Reading a minibinder's interface with an MmcQ/YjbR family protein

The target is an MmcQ/YjbR family DNA-binding protein from Actinomycetota, and the starting design is a helical minibinder of 90 residues. Every structure and outcome here is a computed prediction, not a laboratory measurement.

Target sequence: MPNWDDVVRIGSGLPEVEESTWYRTPSLKVRGKGFARLRTEDSAPDTGLVLMCSLEEKEALLASGDPAFFTTPHYDGYGAILVDLDRVDPQQLAELVEEAWRRKAPATVVRHHDG

Starting design: SPVAYLLGFFRRLVQKYQRRAREEGHQGRLELKRKLKFFLRSLYMARSFVRADPPLTEAERAADLAALNAAIANNERILREVQAQIAAEQ

Backbone model:
């Protein structure tokens, strides 16, 4: 079962990533911009991951039928997907963390990484 | 149906990224490749859930699986084509 330490491990393998806090919750940032945050505002603080994503990709994840992906009224229309770490496929999690990083990283950092 | 909605949505997104691949050169093709891999994973997951979901009628399940398999095959073909284009740019 993936957990926040796994998210940090994945993110730390990407350029310019730092572990940080955002509104008293664990987060990952690239050049000061948050792209992953552990949600602790709700009744299940250890399993709620927030990942930045495009609205298009959010809709695709929600429509796939995979229960690992959800949203709340707070996040409706916002470019972030909520991920249940107890249900998500670990390989897909790694891909989504990198996509979240890509959305927030400076274009020069992304281009250097893509090579 | 949720499958039909997903497939219409993906068709439009793939067309968008194919246009960018034509307009933005190598970087557009790299983007298309990443997006196709993302879309294919979502399609494989949707297919897995349709295969496992007993509440659907057999006709509905068969129609959904046929549509998913066709979309998967088409996206896999596009992925192979863009990978070949990227390789040729070496």
């Amino acid at each position: 079962m993936p957990n926040w330490d796994d998210v940090v491990r994945i993110g730390s393998g990407l350029p310019e990533v730092e572990e940080s806090t955002w509104y008293r919750t664990p987060s990952l940032k690239v050049r000061g911009k948050g792209f992953a945050r552990l949600r602790t505002e709700d009744s299940a603080p250890d399993t709620g991951l927030v990942l930045m994503c495009s609205l298009e990709e959010k809709e695709a994840l929600l429509a796939s039928g995979d229960p690992a992906f959800f949203t709340t009224p707070h996040y409706d229309g916002y470019g972030a997907i909520l991920v249940d770490l107890d249900r998500v496929d670990p390989q897909q999690l790694a891909e989504l963390v990198e996509e979240a990083w890509r959305r927030k990283a400076p274009a020069t950092v992304v281009r250097h990484h893509d090579g | 149906s949720p499958v039909a909605y997903l497939l219409g949505f993906f068709r439009r997104l793939v067309q968008k990224y194919q246009r960018r691949a034509r307009e933005e050169g190598h970087q557009g093709r790299l983007e298309l490749k990443r997006k196709l891999k993302f879309f294919l994973r979502s399609l494989y997951m949707a297919r897995s859930f349709v295969r496992a979901d007993p509440p659907l009628t057999e006709a509905e399940r068969a129609a959904d699986l046929a549509a998913l398999n066709a979309a998967i095959a088409n996206n896999e073909r596009i992925l192979r084509e863009v990978q070949a284009q990227i390789a040729a740019e070496q």

The binder lays two helices against a largely acidic surface. On helix 1, Tyr5, Leu6, Phe9, Phe10, Leu13 and Lys16 follow the target helix that carries Glu56, Glu59, Ala60 and Ala63. On helix 2, Arg34, Lys35 and Arg41 form salt bridges with target carboxylates, Phe38 rests against target Glu57, Leu61 and Leu96, and Phe49 covers the target loop from Gly65 to Pro67.

Each mutant is made from the best design so far, called the baseline, and compared with it. Substitutions are always in the binder.

1. With Arg41Glu, the binder ends up binding far worse in the prediction. Arg41, on helix 2, forms salt bridges with target Asp89 and Glu95, and a glutamate would probably repel those acids. The mutant cannot be placed reliably on the target, so its contacts are unknown. The starting design remains the baseline.

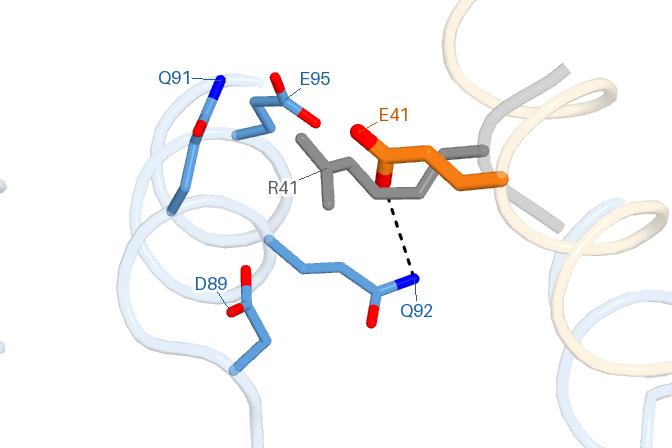
Arg41Glu, with the old side chain in gray, the new one in orange, and target Asp89, Gln91, Gln92 and Glu95 in blue. Each close-up shows one of several predicted models, with close polar atoms joined by dashes; only those that persist from model to model count as bonds in the text.

2. The predicted consequence of Ala46Arg is stronger binding. On helix 2, the alanine only grazes target Ser64, and the arginine brushes target Ala63 as well. Extra positive charge may suit this acidic surface, but such faint contacts do not explain the gain. Arg46 joins the baseline.

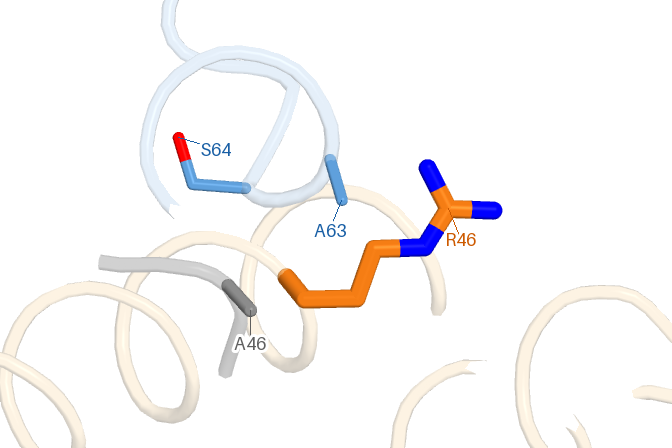
Ala46Arg beside target Ala63 and Ser64.

3. For the binder carrying Tyr5His, modelled association is on par with the baseline. Either ring at this helix 1 position makes a hydrogen bond to target Glu59, which may be why the exchange matters so little. Tyr5 stays.

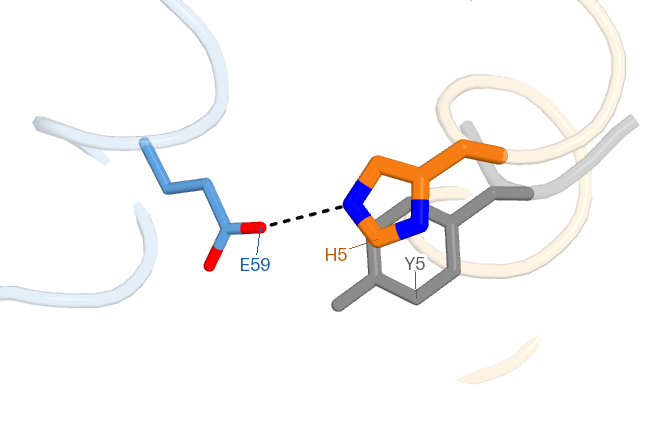
Tyr5His beside target Glu59.

4. Introducing Phe9Ile is expected to raise binding by a large margin. The phenylalanine lies against target Glu56 and Glu59, whereas the isoleucine meets target Glu59 and Ala60. Nearby, binder Tyr5 gains contact with target Ala63, and binder Leu6 with target Ala60 and Ser64. A smaller side chain plausibly lets helix 1 settle more snugly, although helix 2 gives up some contacts. Ile9 is carried forward.

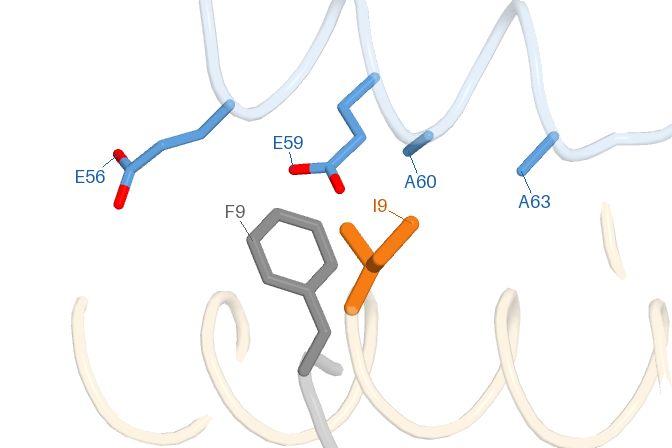
Phe9Ile with target Glu56, Glu59, Ala60 and Ala63.

5. Once Arg41Ser is made, the computed interaction is about as strong as before. In this baseline, Arg41 lies along target Gln91 and Gln92 and pairs with target Glu95. Serine offers only a hydrogen bond to target Gln92, so the salt bridge appears dispensable. With no gain, the baseline keeps Arg41.

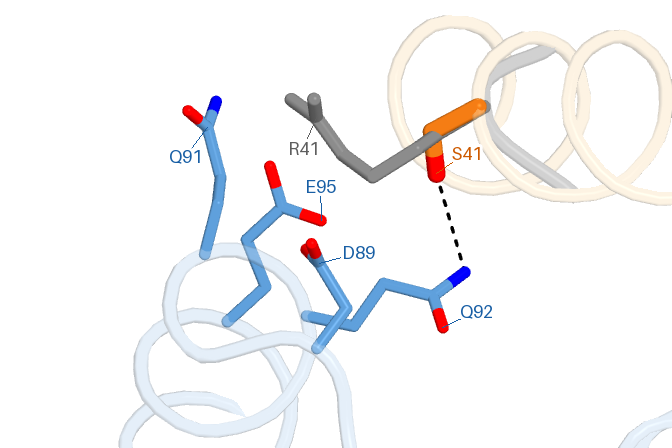
Arg41Ser with target Asp89, Gln91, Gln92 and Glu95.

6. With Arg34Lys and Arg41Gly together, predicted binding ends up far worse. Baseline Arg34 pairs with target Glu99, and Arg41 with target Glu95, but the mutant has no dependable bound structure to compare. Glycine removes a side chain and may destabilize helix 2, though the lysine could also contribute. Neither is kept.

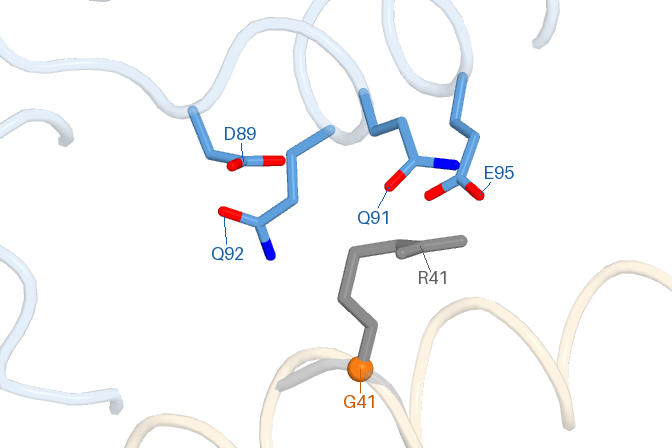
Arg41Gly, with the mutant laid onto the earlier design's pose, near target Asp89, Gln91, Gln92 and Glu95.

7. The consequence of Lys16Tyr is weaker modelled binding. Lys16, on helix 1, forms a salt bridge with target Glu56, while the tyrosine finds no lasting partner. Losing that charge pair is the likely cost, and Lys16 stays.

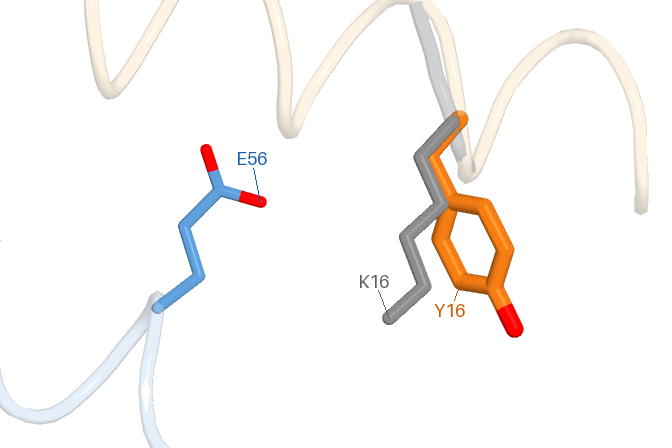
Lys16Tyr beside target Glu56.

8. For the binder carrying Phe38Ile and Met45Glu, predicted association is less favorable than the baseline's. On helix 2, Phe38 touches target Leu61, Gln92, Glu95 and Leu96, while the isoleucine leans on target Glu99. Met45 rests on target Asp89 and Gln92, while the glutamate sits near target Asp66, a like charge. Altered packing or repulsion could be responsible, and this mutant alone cannot separate them. The pair is set aside.

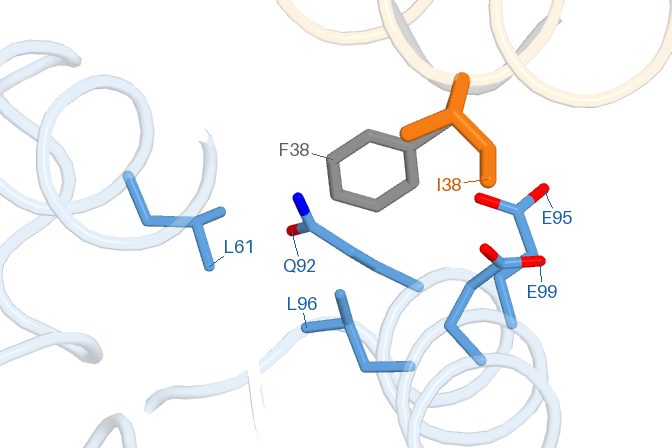
Phe38Ile with target Leu61, Gln92, Glu95, Leu96 and Glu99.

9. Introducing Ala84Arg is predicted to leave binding intact. The position is on helix 3, where neither side chain has steady contact with the target. The baseline is unchanged.

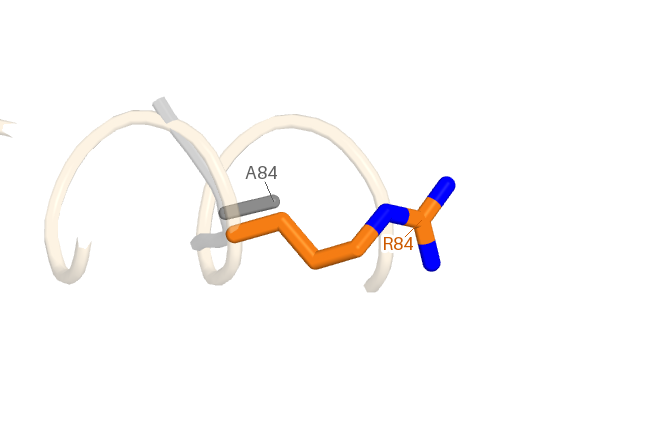
Ala84Arg, with no target residue close enough to be drawn.

10. Once Leu30Phe and Lys35His are made, the modelled interaction is severely undermined. Leu30 only skims target Asp114, and the phenylalanine holds no contact. Lys35 forms salt bridges with target Glu57 and Glu99, which the shorter, mostly neutral histidine replaces with a hydrogen bond to Glu57. The lost charge seems the likelier cause, though it is not tested alone. Both helix 2 substitutions are dropped.

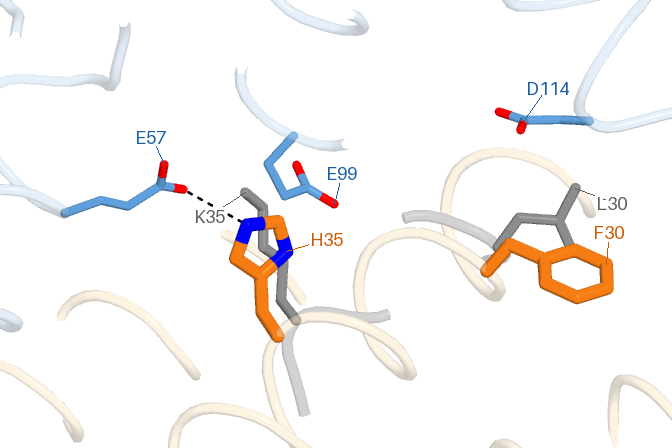
Lys35His and Leu30Phe with target Glu57, Glu99 and Asp114.

11. As for Tyr5Asn with Arg41Asn, the binder ends up with worse predicted binding. Asn5 loses the tyrosine's hydrogen bond to target Glu59 and scarcely reaches target Ala63. Asn41 gives up the arginine's contacts with target Gln91, Gln92 and Glu95. Either loss could matter, and the baseline stands.

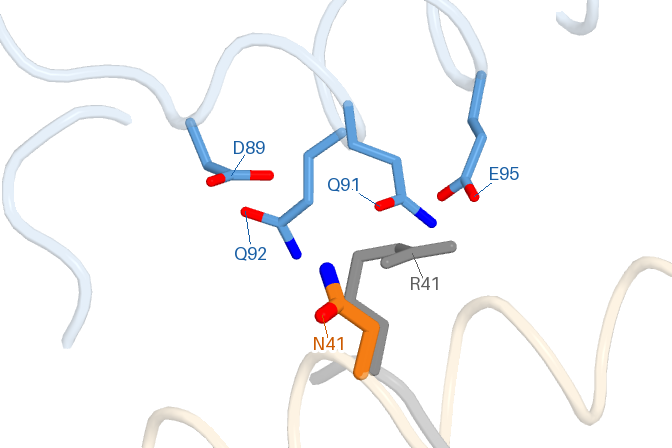
Arg41Asn with target Asp89, Gln91, Gln92 and Glu95.

12. The computed consequence of Phe38Ile alone is stronger binding. The isoleucine sits against target Glu95 and Glu99, giving up the ring's contacts with target Leu61, Gln92 and Leu96, while binder Phe39 now reaches target Glu57. Less bulk may help helix 2 seat itself. The result also points to Met45Glu as the liability in mutant 8. Ile38 enters the baseline.

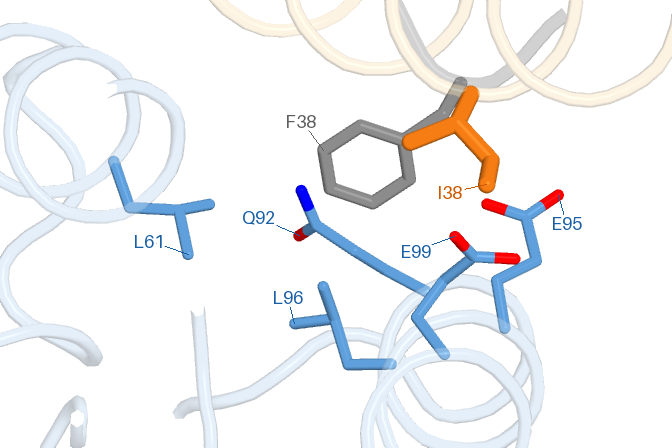
Phe38Ile among target Leu61, Gln92, Glu95, Leu96 and Glu99.

13. For the binder carrying Phe10Ile and Phe49Arg, predicted association is favored over the baseline. Ile10 touches target Ala60 more lightly than the phenylalanine does, and Arg49 keeps contact with target Gly65 but not Asp66. Elsewhere, binder Arg41 regains its salt bridge with target Asp89, and binder Arg46 hydrogen-bonds to the backbone of target Ala63. Added charge or a shift in seating may help, but neither substitution can be credited alone. Both are carried forward.

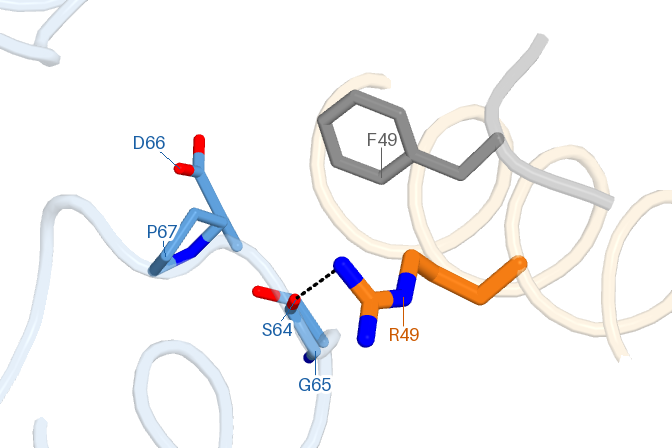
Phe49Arg with target Ser64, Gly65, Asp66 and Pro67.

14. Introducing Leu6Trp and Ile10Met is expected to leave binding about the same. The tryptophan keeps the leucine's contacts with target Ala60 and Ala63, reaches target Ser64 and hydrogen-bonds to the Ala60 backbone. Met10 loses touch with the target, and binder Arg12 and Arg41 lose salt bridges to target Glu56 and Asp89, respectively. Gains and losses may cancel, and the baseline stays.

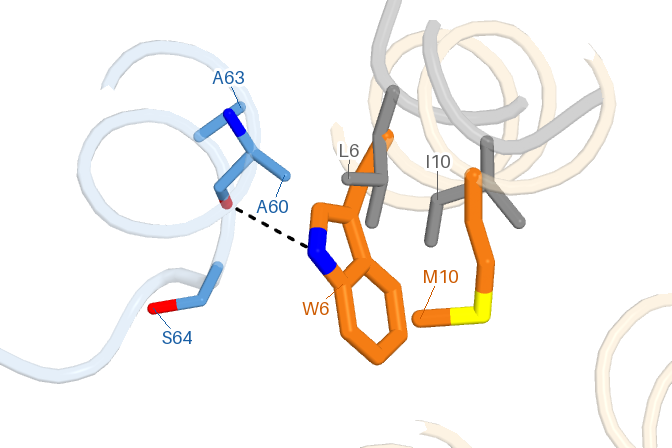
Leu6Trp and Ile10Met with target Ala60, Ala63 and Ser64.

15. Once Leu13Tyr is made, the predicted interaction is weakened. The leucine nestles against target Glu56 and Glu57, while the tyrosine keeps Glu56 and hydrogen-bonds to target Glu59. Binder Lys16 gains a salt bridge to target Glu56, but binder Arg12 loses its own, and binder Tyr17 loses its hydrogen bond to target Glu57. The larger ring seems to unsettle its helix 1 neighbors. Leu13 is retained.

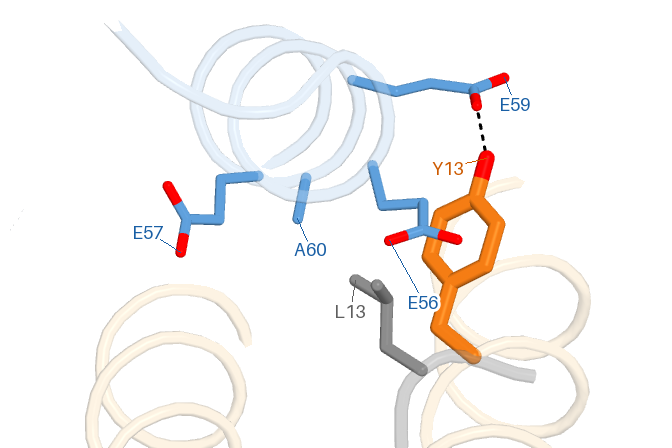
Leu13Tyr with target Glu56, Glu57, Glu59 and Ala60.

16. With Leu30His, the binder ends up binding about as well as before in the prediction. Only a glancing contact with target Asp114 disappears, suggesting that this position contributes little. Leu30 stays.

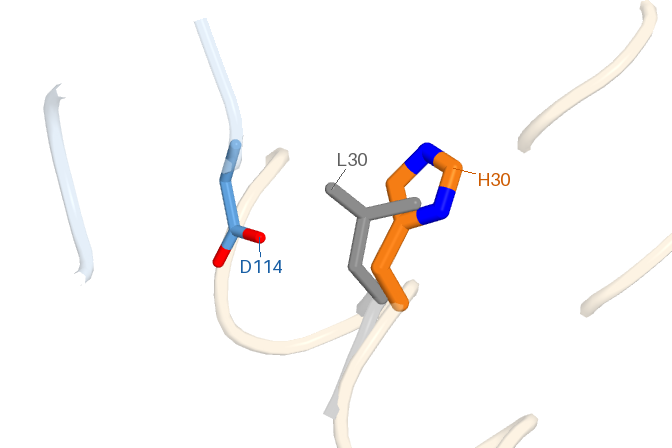
Leu30His near target Asp114.

17. The modelled consequence of Lys33Arg is preserved binding. This helix 2 position keeps its charge, and neither side chain engages the target in any lasting way. The substitution is not adopted.

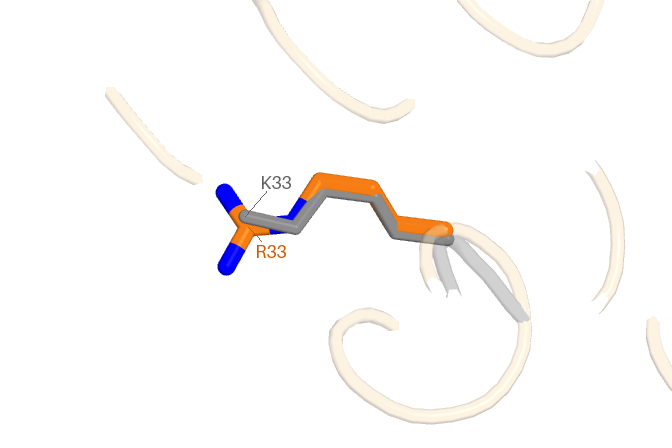
Lys33Arg, with no target residue near enough to be shown.

18. For the binder carrying Leu13Arg and Lys35Arg, computed association is strongly disfavored relative to the baseline. Arg13 gains a salt bridge with target Glu56 but loses the leucine's contact with target Glu57. Arg35 pairs with target Glu57 and Glu99, just as the lysine does. Meanwhile, binder Arg12 parts from target Glu56, and binder Tyr17 and Phe39 from target Glu57. That disruption may outweigh the new charge pair, though the blame cannot be divided. Neither substitution is kept.

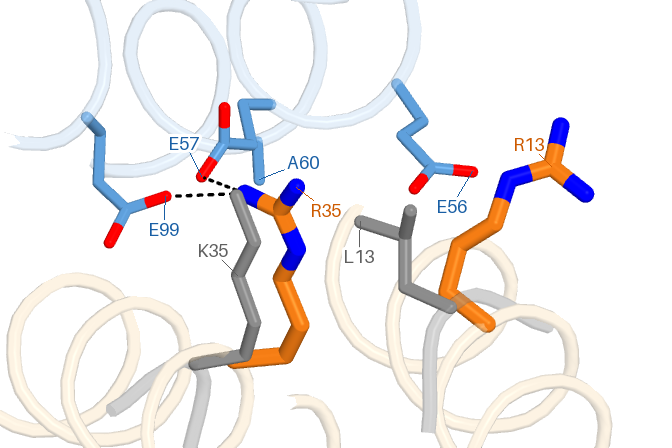
Leu13Arg and Lys35Arg with target Glu56, Glu57, Ala60 and Glu99.

19. Introducing Ser42Ile is predicted to leave binding much as it is. On helix 2, the serine lightly brushes target Ala60, Leu61 and Ser64, and the isoleucine fits more closely against them. The contacts do not explain why this brings no gain. Ser42 stays.

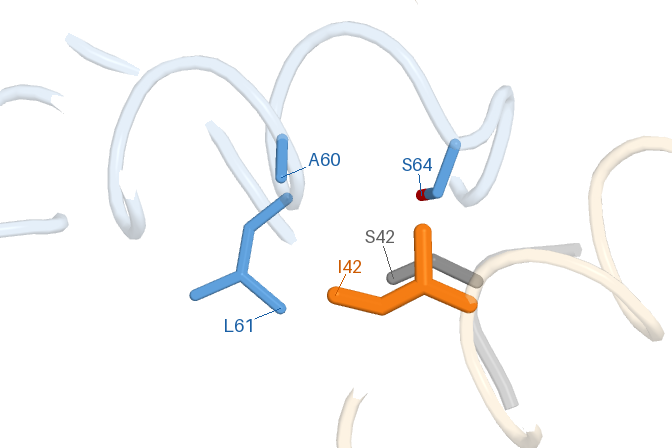
Ser42Ile with target Ala60, Leu61 and Ser64.

The best design overall is mutant 13, which carries Phe9Ile, Phe10Ile, Phe38Ile, Ala46Arg and Phe49Arg. It is predicted to bind far better than the starting design, and its interface is modelled with confidence.

Final design: SPVAYLLGIIRRLVQKYQRRAREEGHQGRLELKRKLKIFLRSLYMRRSRVRADPPLTEAERAADLAALNAAIANNERILREVQAQIAAEQ

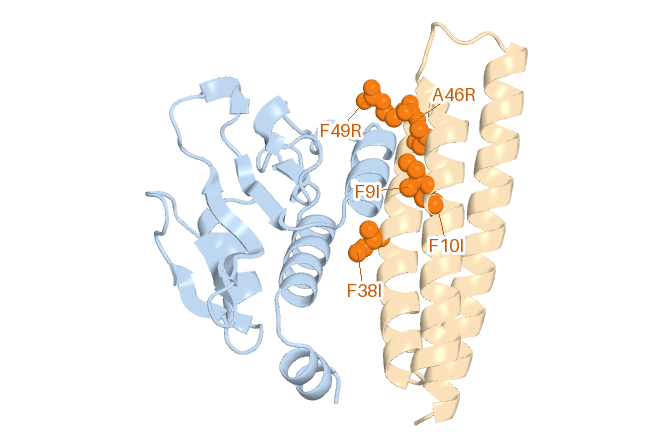
The whole final complex, with the target in pale blue, the binder in pale orange and the side chains that differ from the start as orange spheres.

So what does this target want from a binder? The predictions favor compact aliphatic side chains in the middle of the interface. Isoleucine beats phenylalanine at binder position 9, against target Glu59 and Ala60, and at position 38, which ends up against target Leu96 and Glu99. Leucine likewise beats tyrosine at position 13.

Around that core, they favor positive or hydrogen-bonding side chains: lysine at 16 near target Glu56, probably lysine at 35 between target Glu57 and Glu99, tyrosine or histidine at 5 for target Glu59, and arginine at 46 by target Ala63 and Ser64. Binder Ile10 and Arg49 are supported only as a pair, and position 41 accepts serine as well as arginine.

The predictions argue against glutamate at binder position 41 and, by inference, at 45, both of which lie near target acids. They also discourage disturbing the contacts around target Glu56 and Glu57, even in exchange for a new hydrogen bond or salt bridge.